# Tuning a minibinder against an archaeal DNA repair protein

The starting design is a 67-residue helical minibinder that lays its first and third helices against an archaeal methylated-DNA--protein-cysteine methyltransferase. Every structure and binding outcome here is a computer prediction, not a measurement.

Target: MNQLFRQTLNTPLGKMFVEASSYGLTRVGWGENEHSEMANIHTQKGVLWLNRYFEKNDTEMLEFDTRSLTIFQKSVLLKLNTSKFGNVMSYRELASKVNSPGASRAVGSVMAMNPWPIIVPCHRVVRSDGIIGNYSGVGGKTTKQWLLNHERIES

Starting design: QTLLQKAMKLMQKYAEEFSRMMDNGASREEVEELKKKAEKEMSGTSEGKEQFKGLKAWMEDELEEAQ

Modelled complex:
């Protein structure tokens, strides 16, 4: 059984945590210290990444523990992670980018299960008609809109 | 890790069932029953609660779009 490492940090969106195995990040979320904090290199890099993101500084690539993902989920999330800060795309566009045109509903379910909100930027995926849709993170649509505004506002 | 894997499998299970319901024109009552069942099965762990929150949000979006 792999040991899990976890660190918390304060962010403009409240207290967050980064969780990792020895293979990489396993989960990012909001909330309280449910477990003892024990850092590793991946949680340290994840915390740094989030601090830089909220400060609108350059971020570096992170390693993800993808062992819990299906092939489709992995394909969608990895493609999404190549998106640019401040740019949005539709569910339909993302489905096409992973060679699964017509799979926009399935892409939506991947956005909903995303274990690494913000870092893997599911908030950048909106409807073709411009409606931003719901968000699984704390604060729901308000948080999603905040993230989109944060990325659009000149630093 | 096992808790996260279980939560994600449950999320996928319910996402597939919901997609079949949408394709088959399920009633609002049937969807609400699915939500209750998913919440009960998934909410025993923090990983499950997080996954259920996402599932619920996505289902609500899909229902709204289908109007």
């Amino acid at each position: 059984m792999n040991q899990l490492f976890r660190q918390t940090l304060n962010t403009p969106l409240g207290k967050m945590f980064v969780e990792a195995s020895s293979y990489g990040l396993t989960r990012v979320g909001w909330g309280e210290n449910e477990h003892s904090e024990m850092a590793n290199i991946h949680t340290q890099k994840g915390v740094l990444w989030l601090n830089r993101y909220f400060e609108k500084n350059d971020t570096e690539m992170l390693e993800f523990d993808t062992r819990s993902l299906t092939i489709f989920q992995k394909s969608v999330l990895l493609k999404l992670n190549t998106s640019k800060f401040g740019n949005v795309m539709s569910y339909r566009e993302l489905a096409s980018k992973v060679n699964s045109p017509g799979a926009s509903r399935a892409v939506g379910s991947v956005m909903a299960m995303n274990p690494w909100p913000i870092i893997v930027p599911c908030h950048r995926v909106v409807r073709s008609d411009g409606i931003i849709g719901n968000y699984s993170g704390v604060g729901g649509k308000t948080t999603k809109q905040w993230l989109l505004n944060h990325e659009r506002i000149e630093s | 890790q096992t808790l996260l894997q279980k939560a994600m499998k449950l999320m996928q299970k319910y996402a597939e069932e919901f997609s079949r319901m949408m394709d088959n024109g399920a009633s609002r009552e049937e969807v609400e029953e699915l939500k209750k069942k998913a919440e009960k099965e998934m909410s025993g762990t923090s990983e499950g609660k997080e996954q259920f929150k996402g599932l619920k949000a996505w289902m609500e979006d899909e229902l709204e779009e289908a109007q």

On binder helix 1, Met8 and Met11 cover a patch around the target's Met113, and Asp23 forms a salt bridge with target Arg105. On helix 3, Glu47 and Glu50 pair with target Arg27, Trp58 lies along the target helix from Arg105 to Ala112, and Asp61 hydrogen-bonds to target Asn134.

All swaps are in the binder. Each candidate is compared with the parent sequence, the best design so far, which changes only where stated.

## p.Phe18Val and p.Gln51Lys

Problem: What follows from a smaller residue on helix 1 and a positive charge on helix 3?

Solution: Predicted affinity is about the same. Position 18 has no steady target contact either way. Lys51 keeps glutamine's hydrogen bond to the backbone of target Met113 but loses its packing there, apparently at little cost.

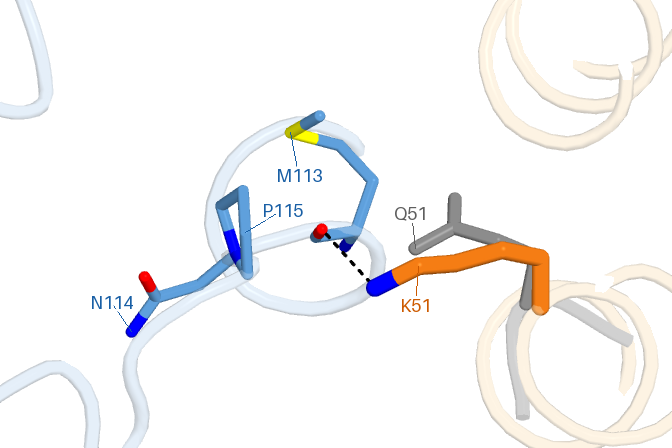
p.Gln51Lys near target Met113, Asn114 and Pro115, with the old side chain gray, the new one orange and target residues blue. Throughout, dashed lines are the polar contacts of just the one model drawn; the discussion ignores those that don't recur across predictions.

## p.Ser19Leu and p.Trp58Thr

Problem: How does the design fare with leucine on helix 1 and threonine replacing helix 3's tryptophan?

Solution: The predicted loss is large. The binder shifts, Ser19's backbone hydrogen bond to target Arg105 disappears, and Thr58 meets target Lys141 and Thr142 instead. Threonine probably cannot cover the helical surface that the broad tryptophan ring did.

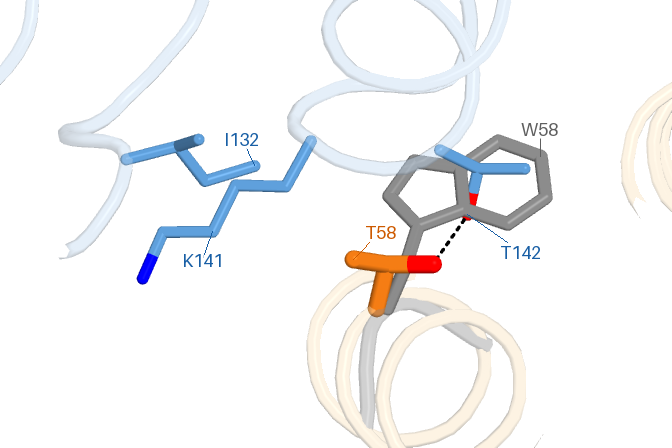
p.Trp58Thr with target Ile132, Lys141 and Thr142, the binders superposed.

## p.Asp23Ser and p.Glu60Lys

Problem: What happens when each contacting helix gives up an acid?

Solution: The candidate is far less likely to bind, by the model, and has no reliable placement. Glu60 only grazes target Asn134, whereas Asp23 pairs with target Arg105. Losing that salt bridge is a plausible cause, though the new lysine may contribute.

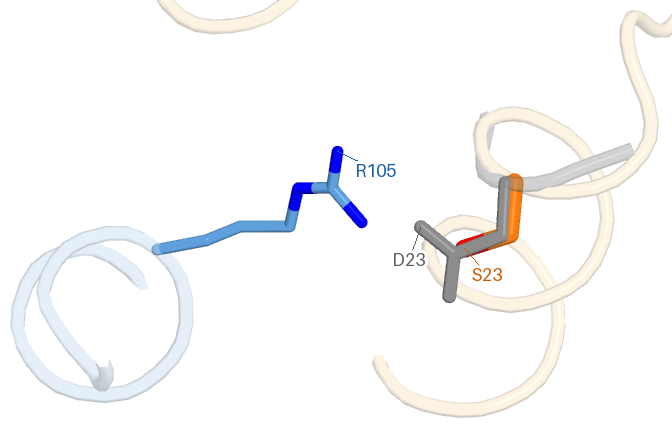
p.Asp23Ser overlaid beside target Arg105.

## p.Glu64Asp and p.Glu65Asp

Problem: Does shortening neighboring acids late in helix 3 matter?

Solution: Predicted affinity is much lower, and the binding position becomes uncertain. Glu65 rests against target Arg127, while Glu64 only brushes target Lys141. These modest contacts hardly explain the result; aspartate's weaker preference for helices may play a part.

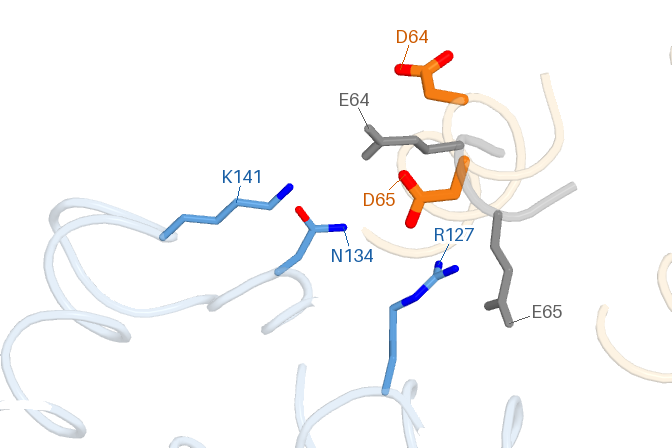
p.Glu64Asp and p.Glu65Asp with target Arg127, Asn134 and Lys141.

## p.Lys53Gln and p.Asp61Leu

Problem: What does removing opposite charges from helix 3 do?

Solution: It is predicted to destabilize the complex severely, leaving no dependable arrangement. Lys53 has little contact, but Asp61 hydrogen-bonds to the side chain and backbone of target Asn134. A greasy leucine probably suits that polar loop poorly.

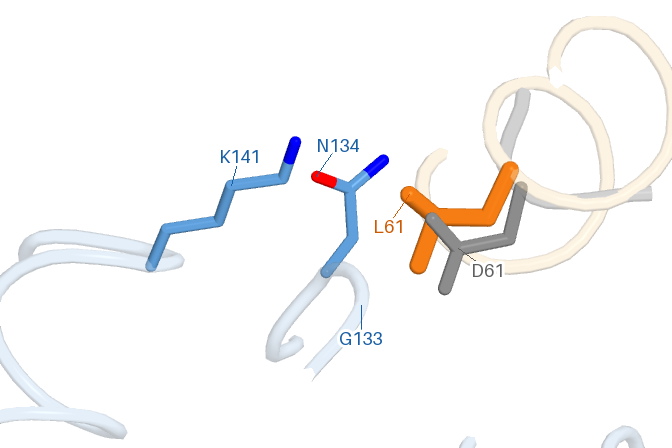
p.Asp61Leu overlaid beside target Gly133, Asn134 and Lys141.

## p.Gln5Arg and p.Ser19Arg

Problem: How does helix 1 take a pair of arginines?

Solution: The change is computed to be highly unfavorable, and the model cannot place the binder confidently. In the parent sequence, Gln5 lies against target Ser68 and Ser19 bonds to target Arg105. Arginine at 19 might crowd and repel Arg105.

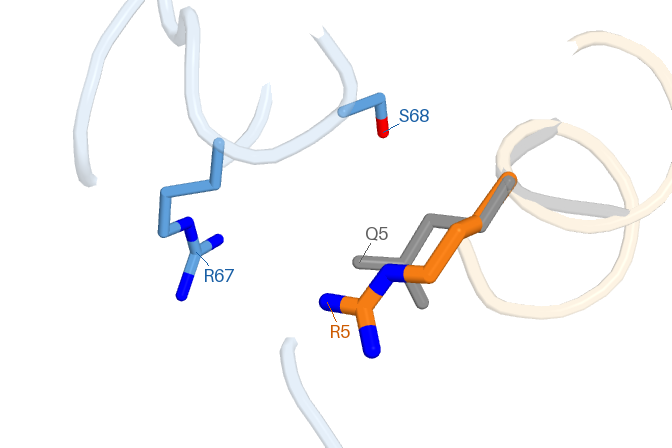
p.Gln5Arg overlaid beside target Arg67 and Ser68.

## p.Met8Val and p.Glu47Ala

Problem: What comes of trimming a side chain on each contacting helix?

Solution: Predicted affinity falls sharply. The binder moves, and neither new residue holds a steady contact. Valine likely lacks Met8's reach across target Ser68, Leu69, Met113 and Pro115, and alanine cannot replace Glu47's salt bridge to target Arg27.

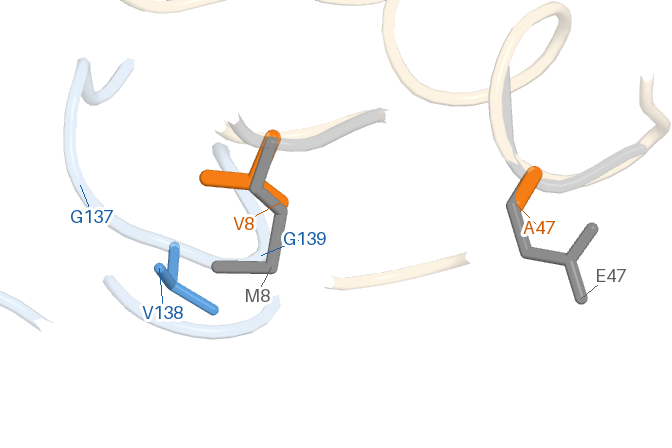
p.Met8Val and p.Glu47Ala with target Gly137, Val138 and Gly139, the binders superposed.

## p.Met11Ser and p.Asp23His

Problem: What is the effect of serine and histidine at these helix 1 sites?

Solution: The model finds binding much less likely and settles on no trustworthy position. Serine offers little to replace Met11's packing on target Ala112 and Met113, and histidine lacks the negative charge that pairs with target Arg105. Either could be responsible.

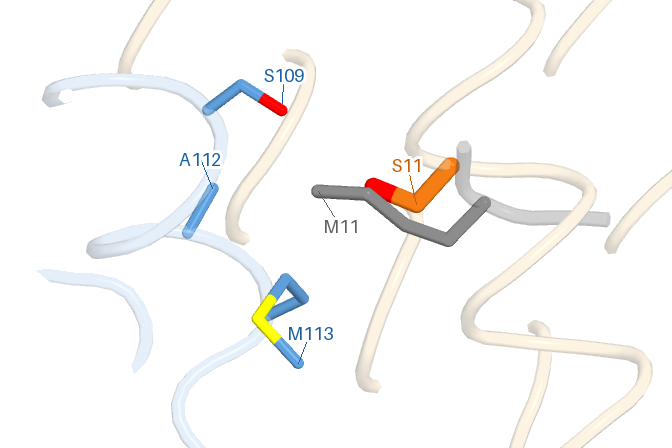
p.Met11Ser with target Ser109, Ala112 and Met113.

## p.Glu47Trp and p.Glu60Lys

Problem: How do an aromatic ring and a lysine compare with these helix 3 glutamates?

Solution: They bring a large predicted loss. Trp47 still lies against target Arg27, but the salt bridges from both 47 and 50 vanish, suggesting that packing is no substitute for charge here. Lys60 makes no steady contact, yet it appears in another heavy loss and cannot be cleared.

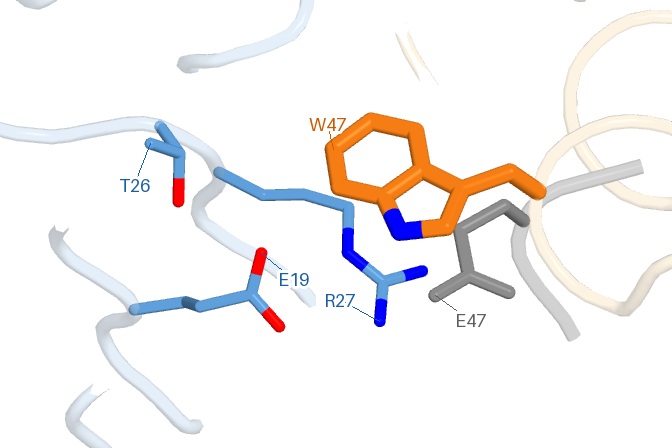
p.Glu47Trp with target Glu19, Thr26 and Arg27.

## p.Met8Leu and p.Asp23Glu

Problem: What do two conservative swaps on helix 1 do?

Solution: They are predicted to destabilize the complex greatly, and no confident arrangement emerges. Leucine branches where methionine extends toward the target's Met113 patch, while glutamate places its charge farther out than the aspartate pairing with target Arg105. Geometry may matter as much as chemical class.

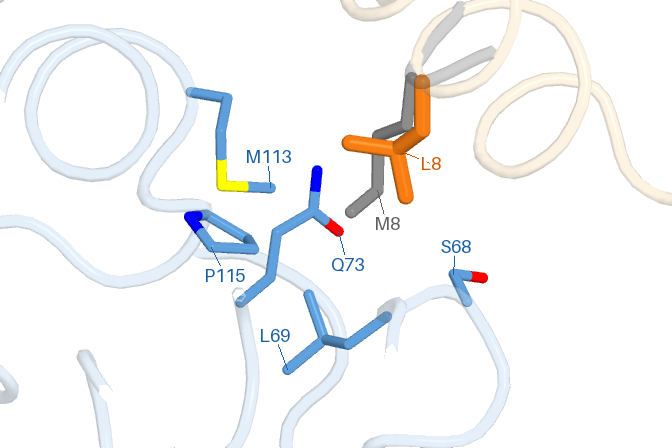
p.Met8Leu overlaid beside target Ser68, Leu69, Gln73, Met113 and Pro115.

## p.Met11Phe and p.Asp61Asn

Problem: What results from a ring on helix 1 and an amide on helix 3?

Solution: Predicted affinity is higher, and this candidate becomes the parent sequence. Phe11 keeps methionine's contacts with target Ala112 and Met113 and extends to Ser109. Asn61 still packs against target Asn134 but loses aspartate's hydrogen bonds. Fuller coverage by the ring is a plausible explanation, although neither swap is tested alone.

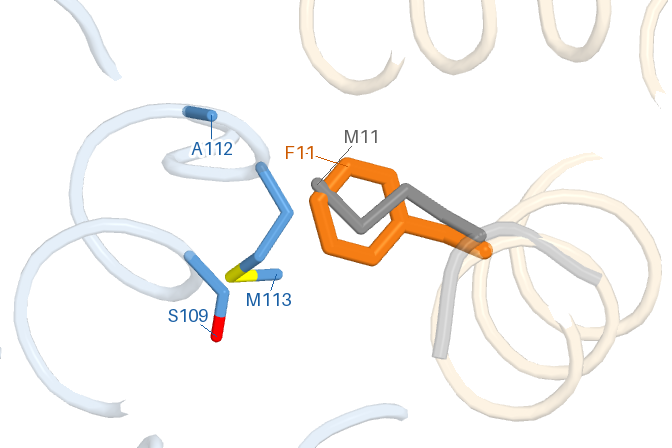
p.Met11Phe with target Ser109, Ala112 and Met113.

## p.Phe11Met and p.Glu50Pro

Problem: What if methionine returns to helix 1 while proline enters helix 3?

Solution: The pair is computed to be strongly unfavorable. Met11 now reaches only target Met113, and Pro50 gives up the salt bridge to target Arg27. Proline also lacks the backbone NH that helices use, so it may disturb this contacting stretch.

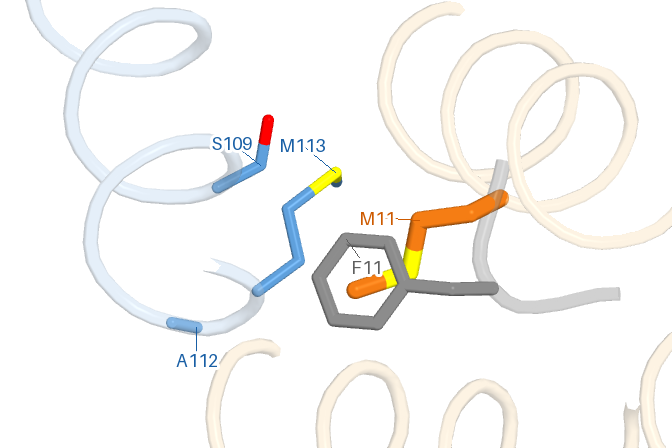
p.Phe11Met with target Ser109, Ala112 and Met113.

## p.Gln12Asn and p.Lys53Arg

Problem: How do a shorter amide on helix 1 and a different base on helix 3 fare?

Solution: They give a predicted gain, and both pass into the new parent sequence. Asn12 preserves the hydrogen bond to target Gln73. Arg53 bonds to the backbone of target Ser136, where lysine has no steady contact. Arginine's longer reach and flat, donor-rich tip may account for the gain.

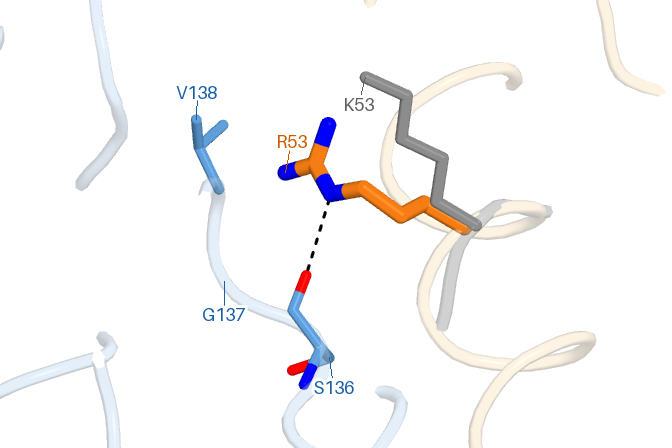
p.Lys53Arg with target Ser136, Gly137 and Val138.

## p.Gln1Leu and p.Asn61Ser

Problem: What changes with leucine at the N-terminus and serine on helix 3?

Solution: Predicted affinity hardly moves, so the parent sequence stays. Position 1 has no steady contact, and Ser61 sits against target Asn134 as asparagine does. A compact polar residue seems sufficient there.

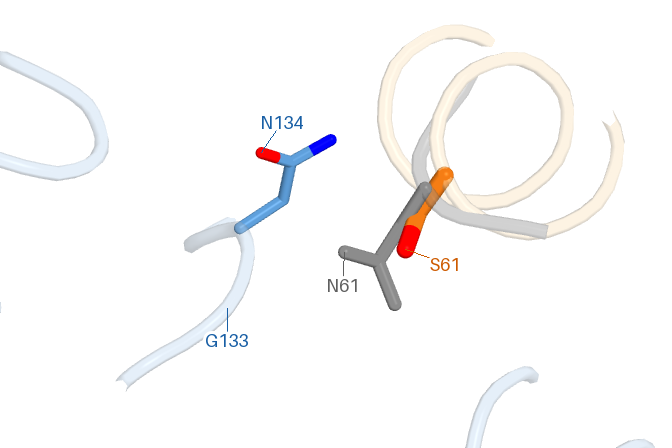
p.Asn61Ser with target Gly133 and Asn134.

## p.Met8Phe and p.Leu55Phe

Problem: What does another phenylalanine on each contacting helix do?

Solution: The candidate is about as likely to bind, by the model. Phe8 covers the same target residues as methionine, and position 55 still only skims target Ala112. Given the valine and leucine results, position 8 may need reach more than one particular side chain.

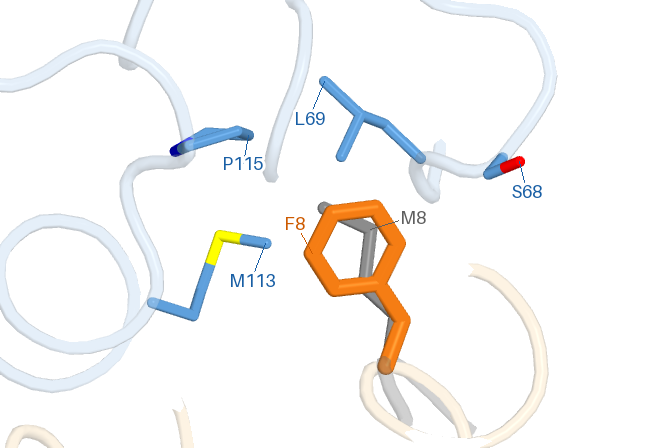
p.Met8Phe with target Ser68, Leu69, Met113 and Pro115.

## p.Phe11Leu and p.Glu47Tyr

Problem: What happens when helix 1 loses a ring and helix 3 acquires one?

Solution: Predicted affinity is lower. Leu11 no longer reaches target Ser109. Tyr47 replaces a like-charge encounter with target Glu19 by a hydrogen bond, but surrenders the salt bridge to target Arg27. The lost contacts seem to outweigh the new ones.

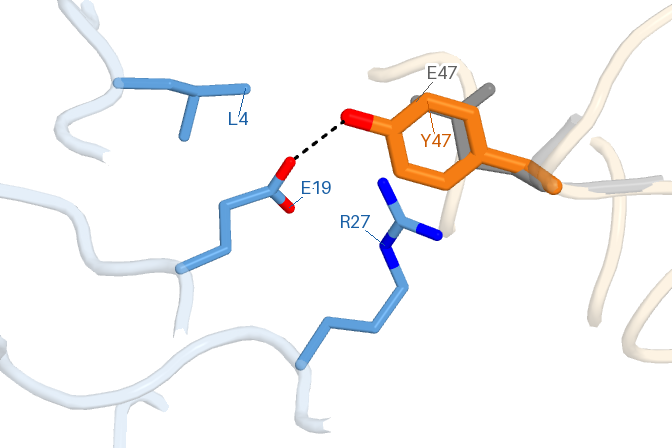
p.Glu47Tyr with target Leu4, Glu19 and Arg27.

## p.Gln1Arg and p.Glu47Arg

Problem: What follows from arginine at the N-terminus and a charge reversal on helix 3?

Solution: The swaps are predicted to destabilize the complex. Arg1 has no steady contact. Arg47 forms salt bridges with target Glu19 and Glu34 but sits close to target Arg6 and Arg27, whose repulsion may outweigh those attractions.

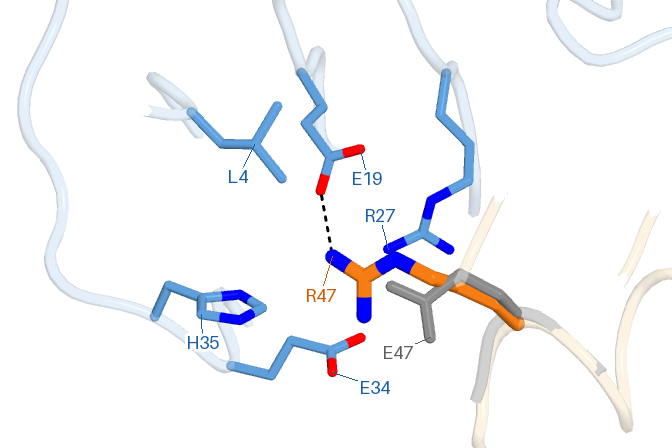
p.Glu47Arg with target Leu4, Glu19, Arg27, Glu34 and His35.

## p.Met22Leu and p.Glu64Pro

Problem: How do leucine on helix 1 and proline late in helix 3 fare?

Solution: There is no clear predicted gain or loss. Leu22 takes over methionine's packing on target Arg105. Glu62's salt bridge to Arg105 and Glu65's contact with target Arg127 disappear, while Asn61 gains a bond to the target's Asn134 backbone. Proline may be tolerated because so little helix follows it.

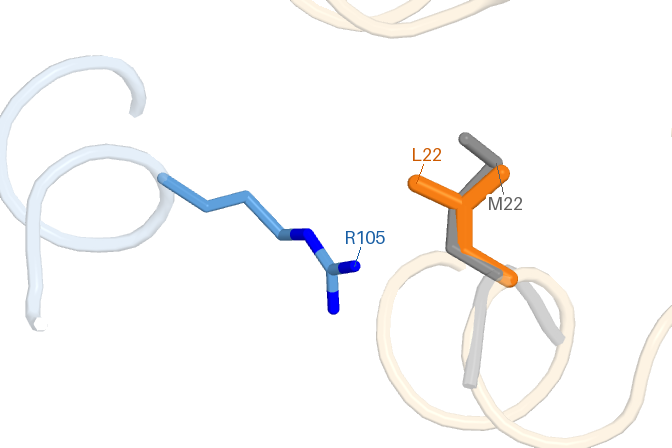
p.Met22Leu with target Arg105.

## p.Phe11Thr and p.Ser19Glu

Problem: What do threonine and glutamate do at these helix 1 positions?

Solution: The model makes this candidate less likely to bind. The binder's Glu19 gains a salt bridge to target Arg105 and a bond to the backbone of target Ala106, but Thr11 only grazes target Met113. The new polar contacts apparently cannot repay the missing ring.

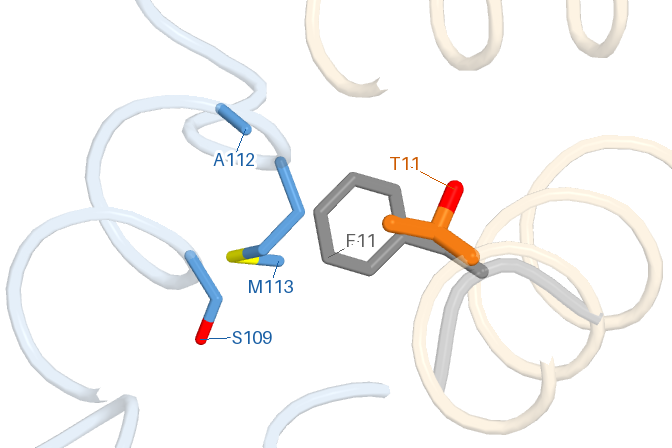
p.Phe11Thr with target Ser109, Ala112 and Met113.

## The resulting design

The best design carries p.Met11Phe, p.Gln12Asn, p.Lys53Arg and p.Asp61Asn. Its predicted affinity is higher than the starting design's, and its interface is modelled with confidence.

Final design: QTLLQKAMKLFNKYAEEFSRMMDNGASREEVEELKKKAEKEMSGTSEGKEQFRGLKAWMENELEEAQ

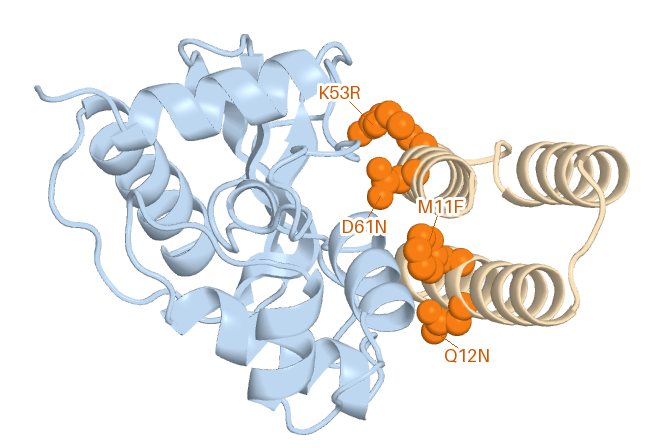
The whole final complex, with the target pale blue, the binder pale orange and side chains that differ from the start as orange spheres.

## What this target wants

Because the swaps come in pairs, preferences at single positions are inferences. The predictions favor large hydrophobic residues over the target surface around Ser109, Ala112 and Met113: methionine or phenylalanine at binder position 8, phenylalanine at 11 and tryptophan at 58.

Around that core, they favor Asp23 facing target Arg105, and Glu47 and Glu50 facing target Arg27. Along the target loop from Gly133 to Ser136, they favor arginine at binder position 53 and a compact polar residue at 61. An amide at 12 maintains the hydrogen bond to target Gln73.

The predictions argue against shrinking the hydrophobic core, replacing Asp23 even with glutamate, removing the acid at 47, or placing proline at 50 or leucine at 61. No candidate that replaces Ser19 matches its parent sequence. A new salt bridge alone is no assurance of a predicted gain, especially beside like charges or at the expense of core packing.